The site on coenzyme F420 hydrogenase subunit delta (frhD) posed a mixed chemical problem: acidic side chains lay beside nonpolar ones, so a binder had to cover greasy surface without leaving charges unpaired. The structures and binding changes described here were computational predictions, not experimental observations.

Target sequence: MNETMKAEIESQDDELFDLTPSYLKKEIMVLACGNILFADDGFSVHVIEKLNKILTDKEKQKIALVDAGAGAPQQVLTLIDENSKTKKIIVVDVIDWGIKPGEIKIIEKDELPNPKYHRLDSHDWPLAPLLREVAEKYNIEVKVVGCQAKYISEPDVYIGLSEEVEKAVDKAVEIILRELRGD

Starting antibody Fv: VH: QVQLVQSGAEVKKPGASVKVSCKASGYTFTGYYMNWVRQAPGQGLEWMGDINPRSGGTNYDEKFQGRVTMTRDTSISTAYMELSRLRSDDTAVYYCARGYYRFTYGYMDVWGQGTTVTVSS VL: DIQMTQSPSFLSASVGDRVTITCRASQGISSYLAWYQQKPEKAPKRLIYAASSLQSGVPSRFSGSGSGTEFTLTISSLQPEDFATYYCQQYNSYPYTFGQGTKLEIK

Numbering runs sequentially along each chain. Binder residues are marked HC (heavy chain) or LC (light chain), and unmarked residues belong to the target. At the start, HC Arg102 formed salt bridges with Asp41 and Asp93, while neighbouring HC Phe103 sat among nonpolar residues including Leu127, Ala128 and Val144.

For HC p.Thr104Phe + p.Tyr105Ser, the model expected binding to rise sharply. In CDR-H3, threonine had hydrogen-bonded to the Asp96 backbone, whereas phenylalanine lay against Trp97, Ile107, Pro113 and Ala128. The serine touched Pro126 in place of tyrosine's contact with Pro113, and HC Phe103 gained a backbone hydrogen bond with Ala128. Covering the nonpolar patch plausibly outweighed the lost bond, though neither substitution was tested alone. This candidate became the running best.

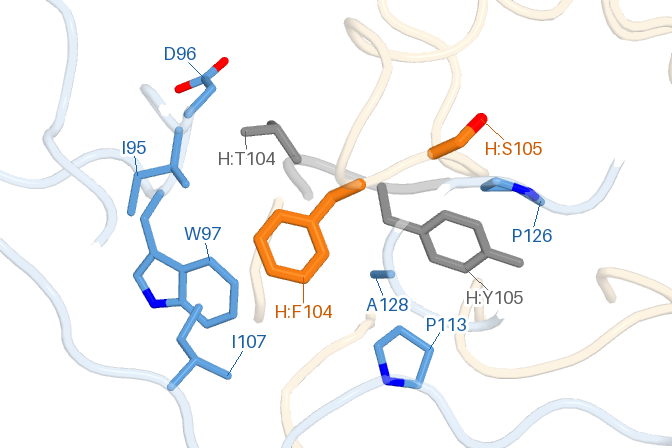
HC p.Thr104Phe + p.Tyr105Ser near Trp97, Ile107, Pro113 and Pro126, with old side chains gray, new ones orange and target residues blue. In every panel, a dashed line is a polar contact in that particular model; the text goes by what most predictions agree on, which may be fewer bonds.

For the LC p.Tyr49Lys variant, predicted affinity held steady. This framework tyrosine had contacted Asp96, Trp97 and Gly98. Lysine kept only Asp96, through a salt bridge, and the binder shifted its pose. The charge pair may simply have offset the lost packing and hydrogen bonds. Tyrosine stayed.

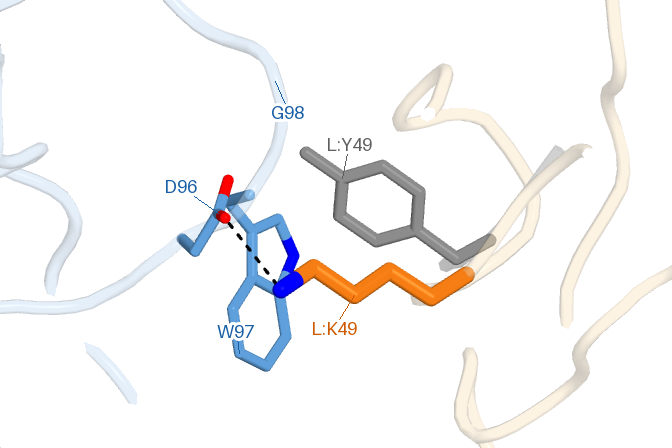
LC p.Tyr49Lys beside Asp96, Trp97 and Gly98.

Variant HC p.Tyr101Thr + p.Phe103Leu + p.Phe104Trp behaved in the model as a binder equivalent to the running best. HC position 101 only grazed the target with either residue. Leucine kept Leu127, Val144 and the Ala128 backbone bond, but exchanged Leu112 and Leu131 for Asp93, while tryptophan added Ile95. Gains and losses may have cancelled, and the candidate was set aside.

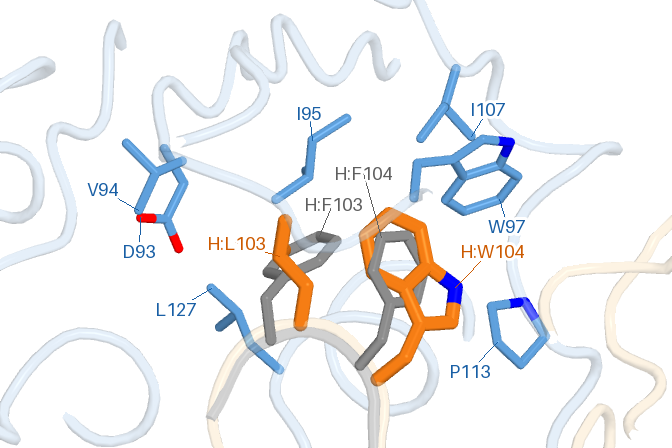
HC p.Phe103Leu + p.Phe104Trp among Asp93, Ile95, Trp97 and Leu127.

The predicted affinity conferred by HC p.Thr28Tyr + p.Tyr33Ile + p.Arg102Trp trailed that of the running best by a wide margin. The complex could not be placed reliably, so its contacts were unknown. The original residues had supplied hydrogen bonds to Glu154 and the Asp124 and Trp125 backbones, plus the salt bridges to Asp41 and Asp93. Leaving those aspartates without a positive partner was a plausible but unisolated cause. All three original residues stayed.

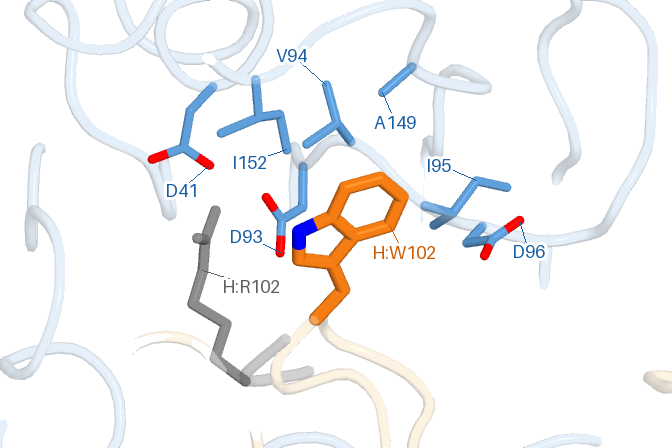
HC p.Arg102Trp near Asp41, Asp93 and Ile152.

The binder with HC p.Phe103Leu + HC p.Phe104Trp + LC p.Tyr91Trp was predicted to outbind the running best. Leucine again preserved the Ala128 backbone bond, and HC Trp104 added Ile95. In CDR-L3, LC Trp91 reached Trp97, where tyrosine had made no lasting contact, and LC Gln27 gained a hydrogen bond to Lys116. The same HC pair had brought no gain alongside HC Thr101, so the difference probably lay in adding LC Trp91, keeping HC Tyr101, or both. All three substitutions were carried forward.

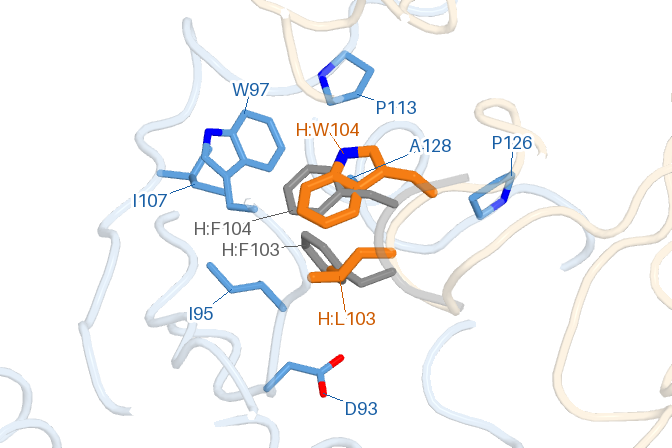
HC p.Phe103Leu + p.Phe104Trp with Ile95, Trp97, Ile107 and Ala128.

For HC p.Leu103Ile + LC p.Trp91Tyr, the model expected binding to fall. Isoleucine still touched Leu127 and Ala128 but lost Asp93 and the backbone bond, and HC Arg102 lost its own backbone bond with Leu127. The restored tyrosine gave up Trp97. Branching near the backbone may have disturbed the loop, although the lost aromatic contact could also have been responsible. Neither substitution was kept.

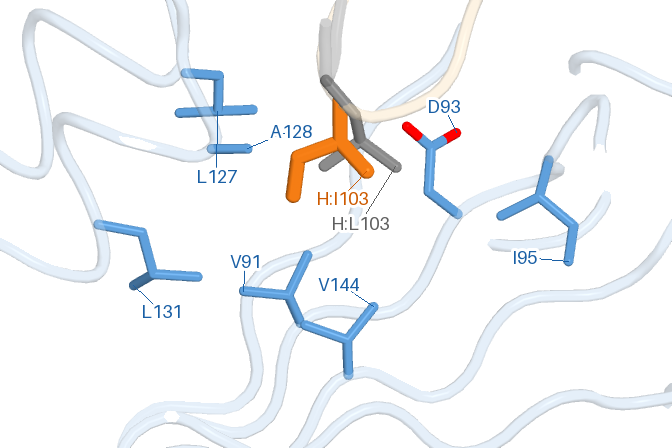
HC p.Leu103Ile near Asp93, Leu127, Ala128 and Val144.

For the HC p.Asn35His + LC p.Tyr94Trp variant, computed affinity declined steeply. HC position 35, in CDR-H1, made no stable target contact before or after. In CDR-L3, tryptophan kept Pro126 but traded Trp125 for His118, while HC backbone-mediated hydrogen bonds with Glu154 and Trp125 disappeared. Added bulk may have unsettled neighbouring loops, and the candidate was dropped.

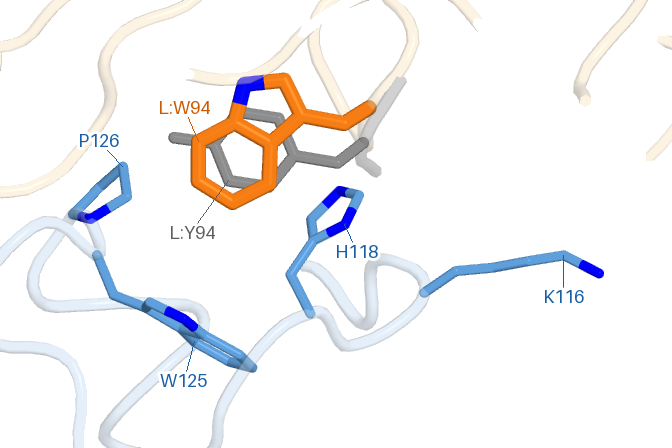
LC p.Tyr94Trp beside His118, Trp125 and Pro126.

Variant HC p.Gly31Tyr + HC p.Asn35His + LC p.Ala50Asp was modelled as a severely compromised binder. Unlike glycine, the CDR-H1 tyrosine reached Ala70 and hydrogen-bonded to Asp41, while histidine stayed off the target. The CDR-L2 aspartate largely lost alanine's contact with Trp97, and HC Asp109 came close to Asp96. Extra negative charge probably suited this aromatic, acidic stretch poorly. The running best stood.

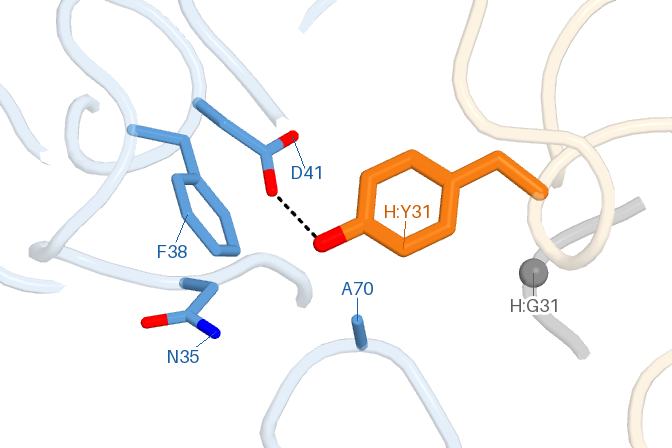
HC p.Gly31Tyr near Phe38, Asp41 and Ala70.

The computed affinity conferred by HC p.Asn35His + LC p.Tyr96Arg fell far short of the running best's. Neither original residue had consistently touched the target, and no dependable pose emerged, so contacts could not explain the result. Disturbed packing between HC and LC was one possibility. Both substitutions were discarded.

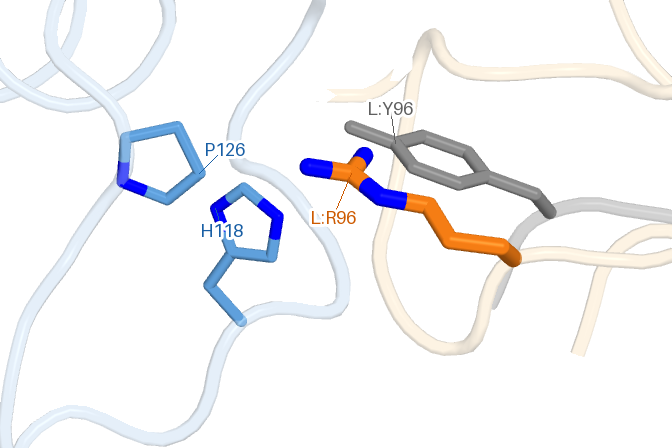
LC p.Tyr96Arg with His118 and Pro126.

The binder with HC p.Gly31Tyr + HC p.Asn35His + LC p.Ser31Lys underperformed the running best in the prediction. This time tyrosine hydrogen-bonded to the target's Asn35. Neither histidine nor lysine engaged the target, although the CDR-L1 serine had brushed Trp97. HC Tyr32 lost its bond to Glu154 and LC Tyr32 its contact with Trp97, which may have outweighed the gain. Nothing was carried forward.

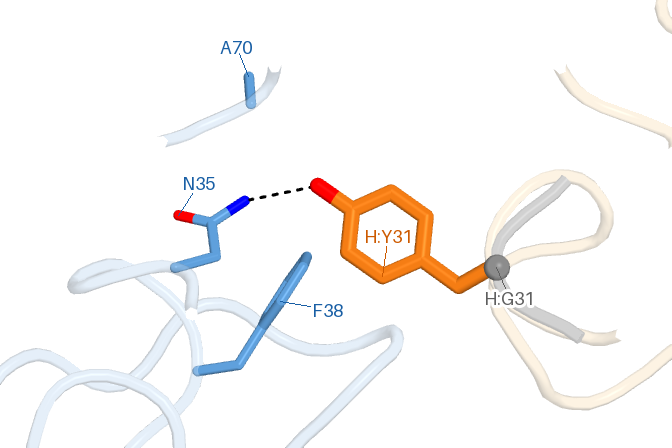
HC p.Gly31Tyr beside the target's Asn35, Phe38 and Ala70.

For HC p.Gly31Tyr + p.Tyr33Trp + p.Asn35His + p.Met108Phe + p.Val110Tyr, the model expected binding to rise slightly. HC Tyr31 hydrogen-bonded to Asp41 and rested against Phe38, Ala70 and Glu154. HC Trp33 gave up tyrosine's hydrogen bonds but spread across Asp124, Trp125 and Pro126. The other three positions stayed off the target. Broader aromatic coverage may have helped, but no single substitution could be credited. HC His35, previously seen only in losing candidates, appeared tolerable in this company. All five entered the running best.

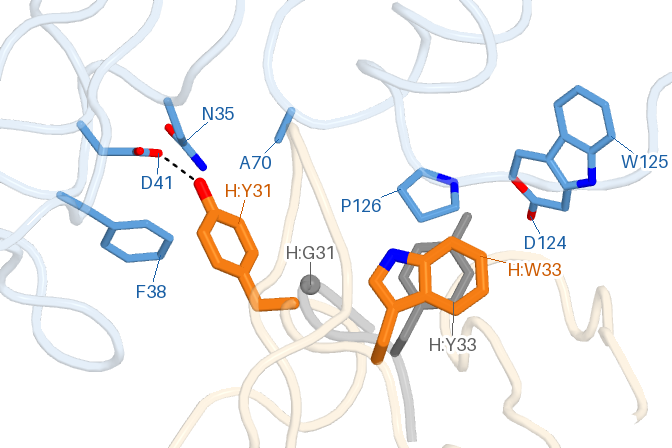
HC p.Gly31Tyr + p.Tyr33Trp with Phe38, Asp41, Asp124, Trp125 and Pro126.

For the HC p.Asp61Ala + LC p.Ser93Thr variant, predicted affinity was essentially unchanged. The HC framework position made no lasting target contact either way. In CDR-L3, threonine preserved serine's hydrogen bond to the Asn114 backbone and added some packing, while HC Asn59 lost its bond to Asp124. These modest changes apparently balanced, and neither substitution was adopted.

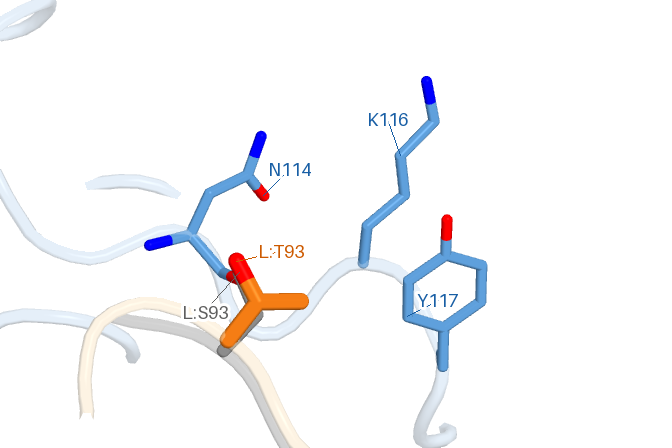
LC p.Ser93Thr near Asn114, Lys116 and Tyr117.

Variant HC p.Thr28Ile behaved in the model much like the running best. Isoleucine lost threonine's side-chain hydrogen bond to Glu154, kept the backbone one and added contacts with Phe38 and Pro155. HC Tyr32 also bonded to Glu154, perhaps compensating. Threonine was retained.

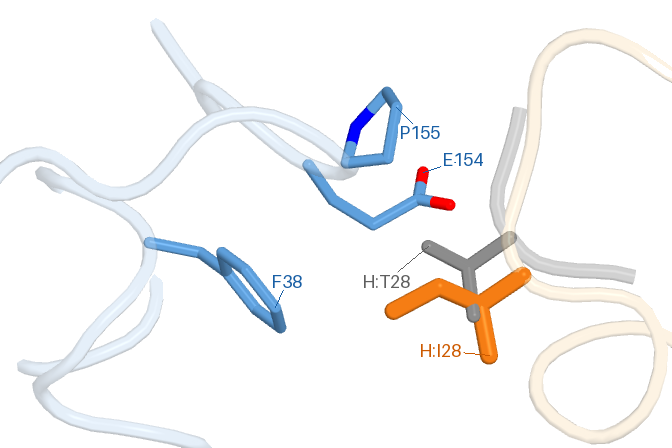
HC p.Thr28Ile beside Phe38, Glu154 and Pro155.

The predicted affinity conferred by HC p.Leu103Val lagged far behind that of the running best. Valine kept the Ala128 backbone bond but no longer packed against Ala128 or Val144, and HC Tyr31 lost its bond to Asp41. As a lone substitution, it suggested that the backbone bond was insufficient without a side chain reaching well into the pocket. Leucine stayed.

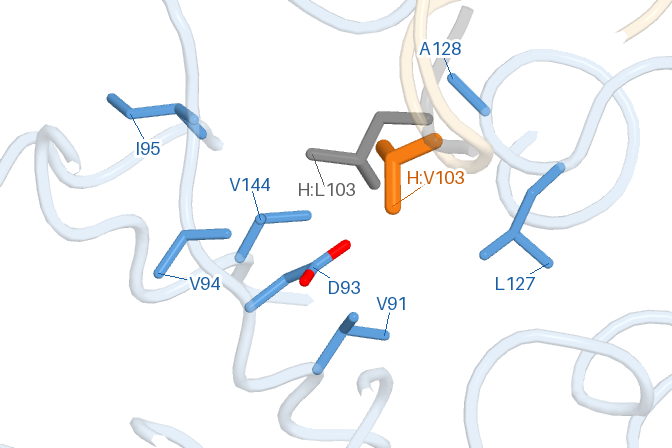
HC p.Leu103Val among Asp93, Leu127, Ala128 and Val144.

The best design overall, predicted to bind far better than the start, carried HC p.Gly31Tyr + p.Tyr33Trp + p.Asn35His + p.Phe103Leu + p.Thr104Trp + p.Tyr105Ser + p.Met108Phe + p.Val110Tyr together with LC p.Tyr91Trp.

Final sequence: VH: QVQLVQSGAEVKKPGASVKVSCKASGYTFTYYWMHWVRQAPGQGLEWMGDINPRSGGTNYDEKFQGRVTMTRDTSISTAYMELSRLRSDDTAVYYCARGYYRLWSGYFDYWGQGTTVTVSS VL: DIQMTQSPSFLSASVGDRVTITCRASQGISSYLAWYQQKPEKAPKRLIYAASSLQSGVPSRFSGSGSGTEFTLTISSLQPEDFATYYCQQWNSYPYTFGQGTKLEIK

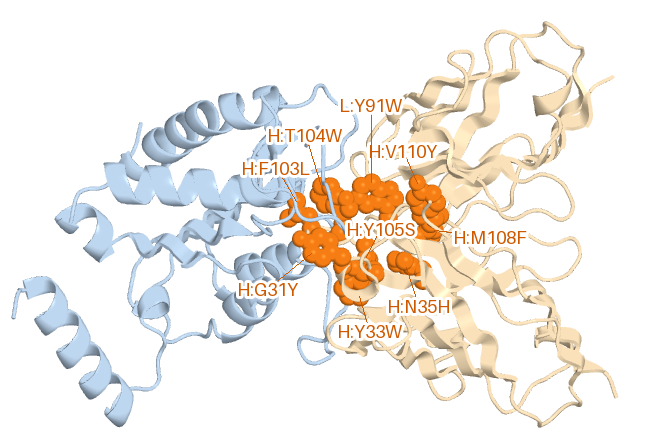
The whole final complex, with the target pale blue, the binder pale orange and side chains that differ from the start as orange spheres.

The predictions favored an interface built around CDR-H3: arginine at HC 102 to pair with Asp41 and Asp93, leucine or phenylalanine at HC 103 to reach the Leu127, Ala128 and Val144 pocket, and a large aromatic at HC 104 against Trp97 and Ile107, accompanied by serine at HC 105. Around this core they favored, in combinations only, tryptophan at LC 91 on Trp97, tyrosine at HC 31 toward Asp41 and an aromatic at HC 33 over Pro126. HC 28, LC 49 and LC 93 tolerated the alternatives tried. The clearest thing to avoid was valine at HC 103. Combinations that placed isoleucine there, removed HC Arg102, set an acid at LC 50, enlarged LC 94 or put a charge at LC 96 were also disfavored.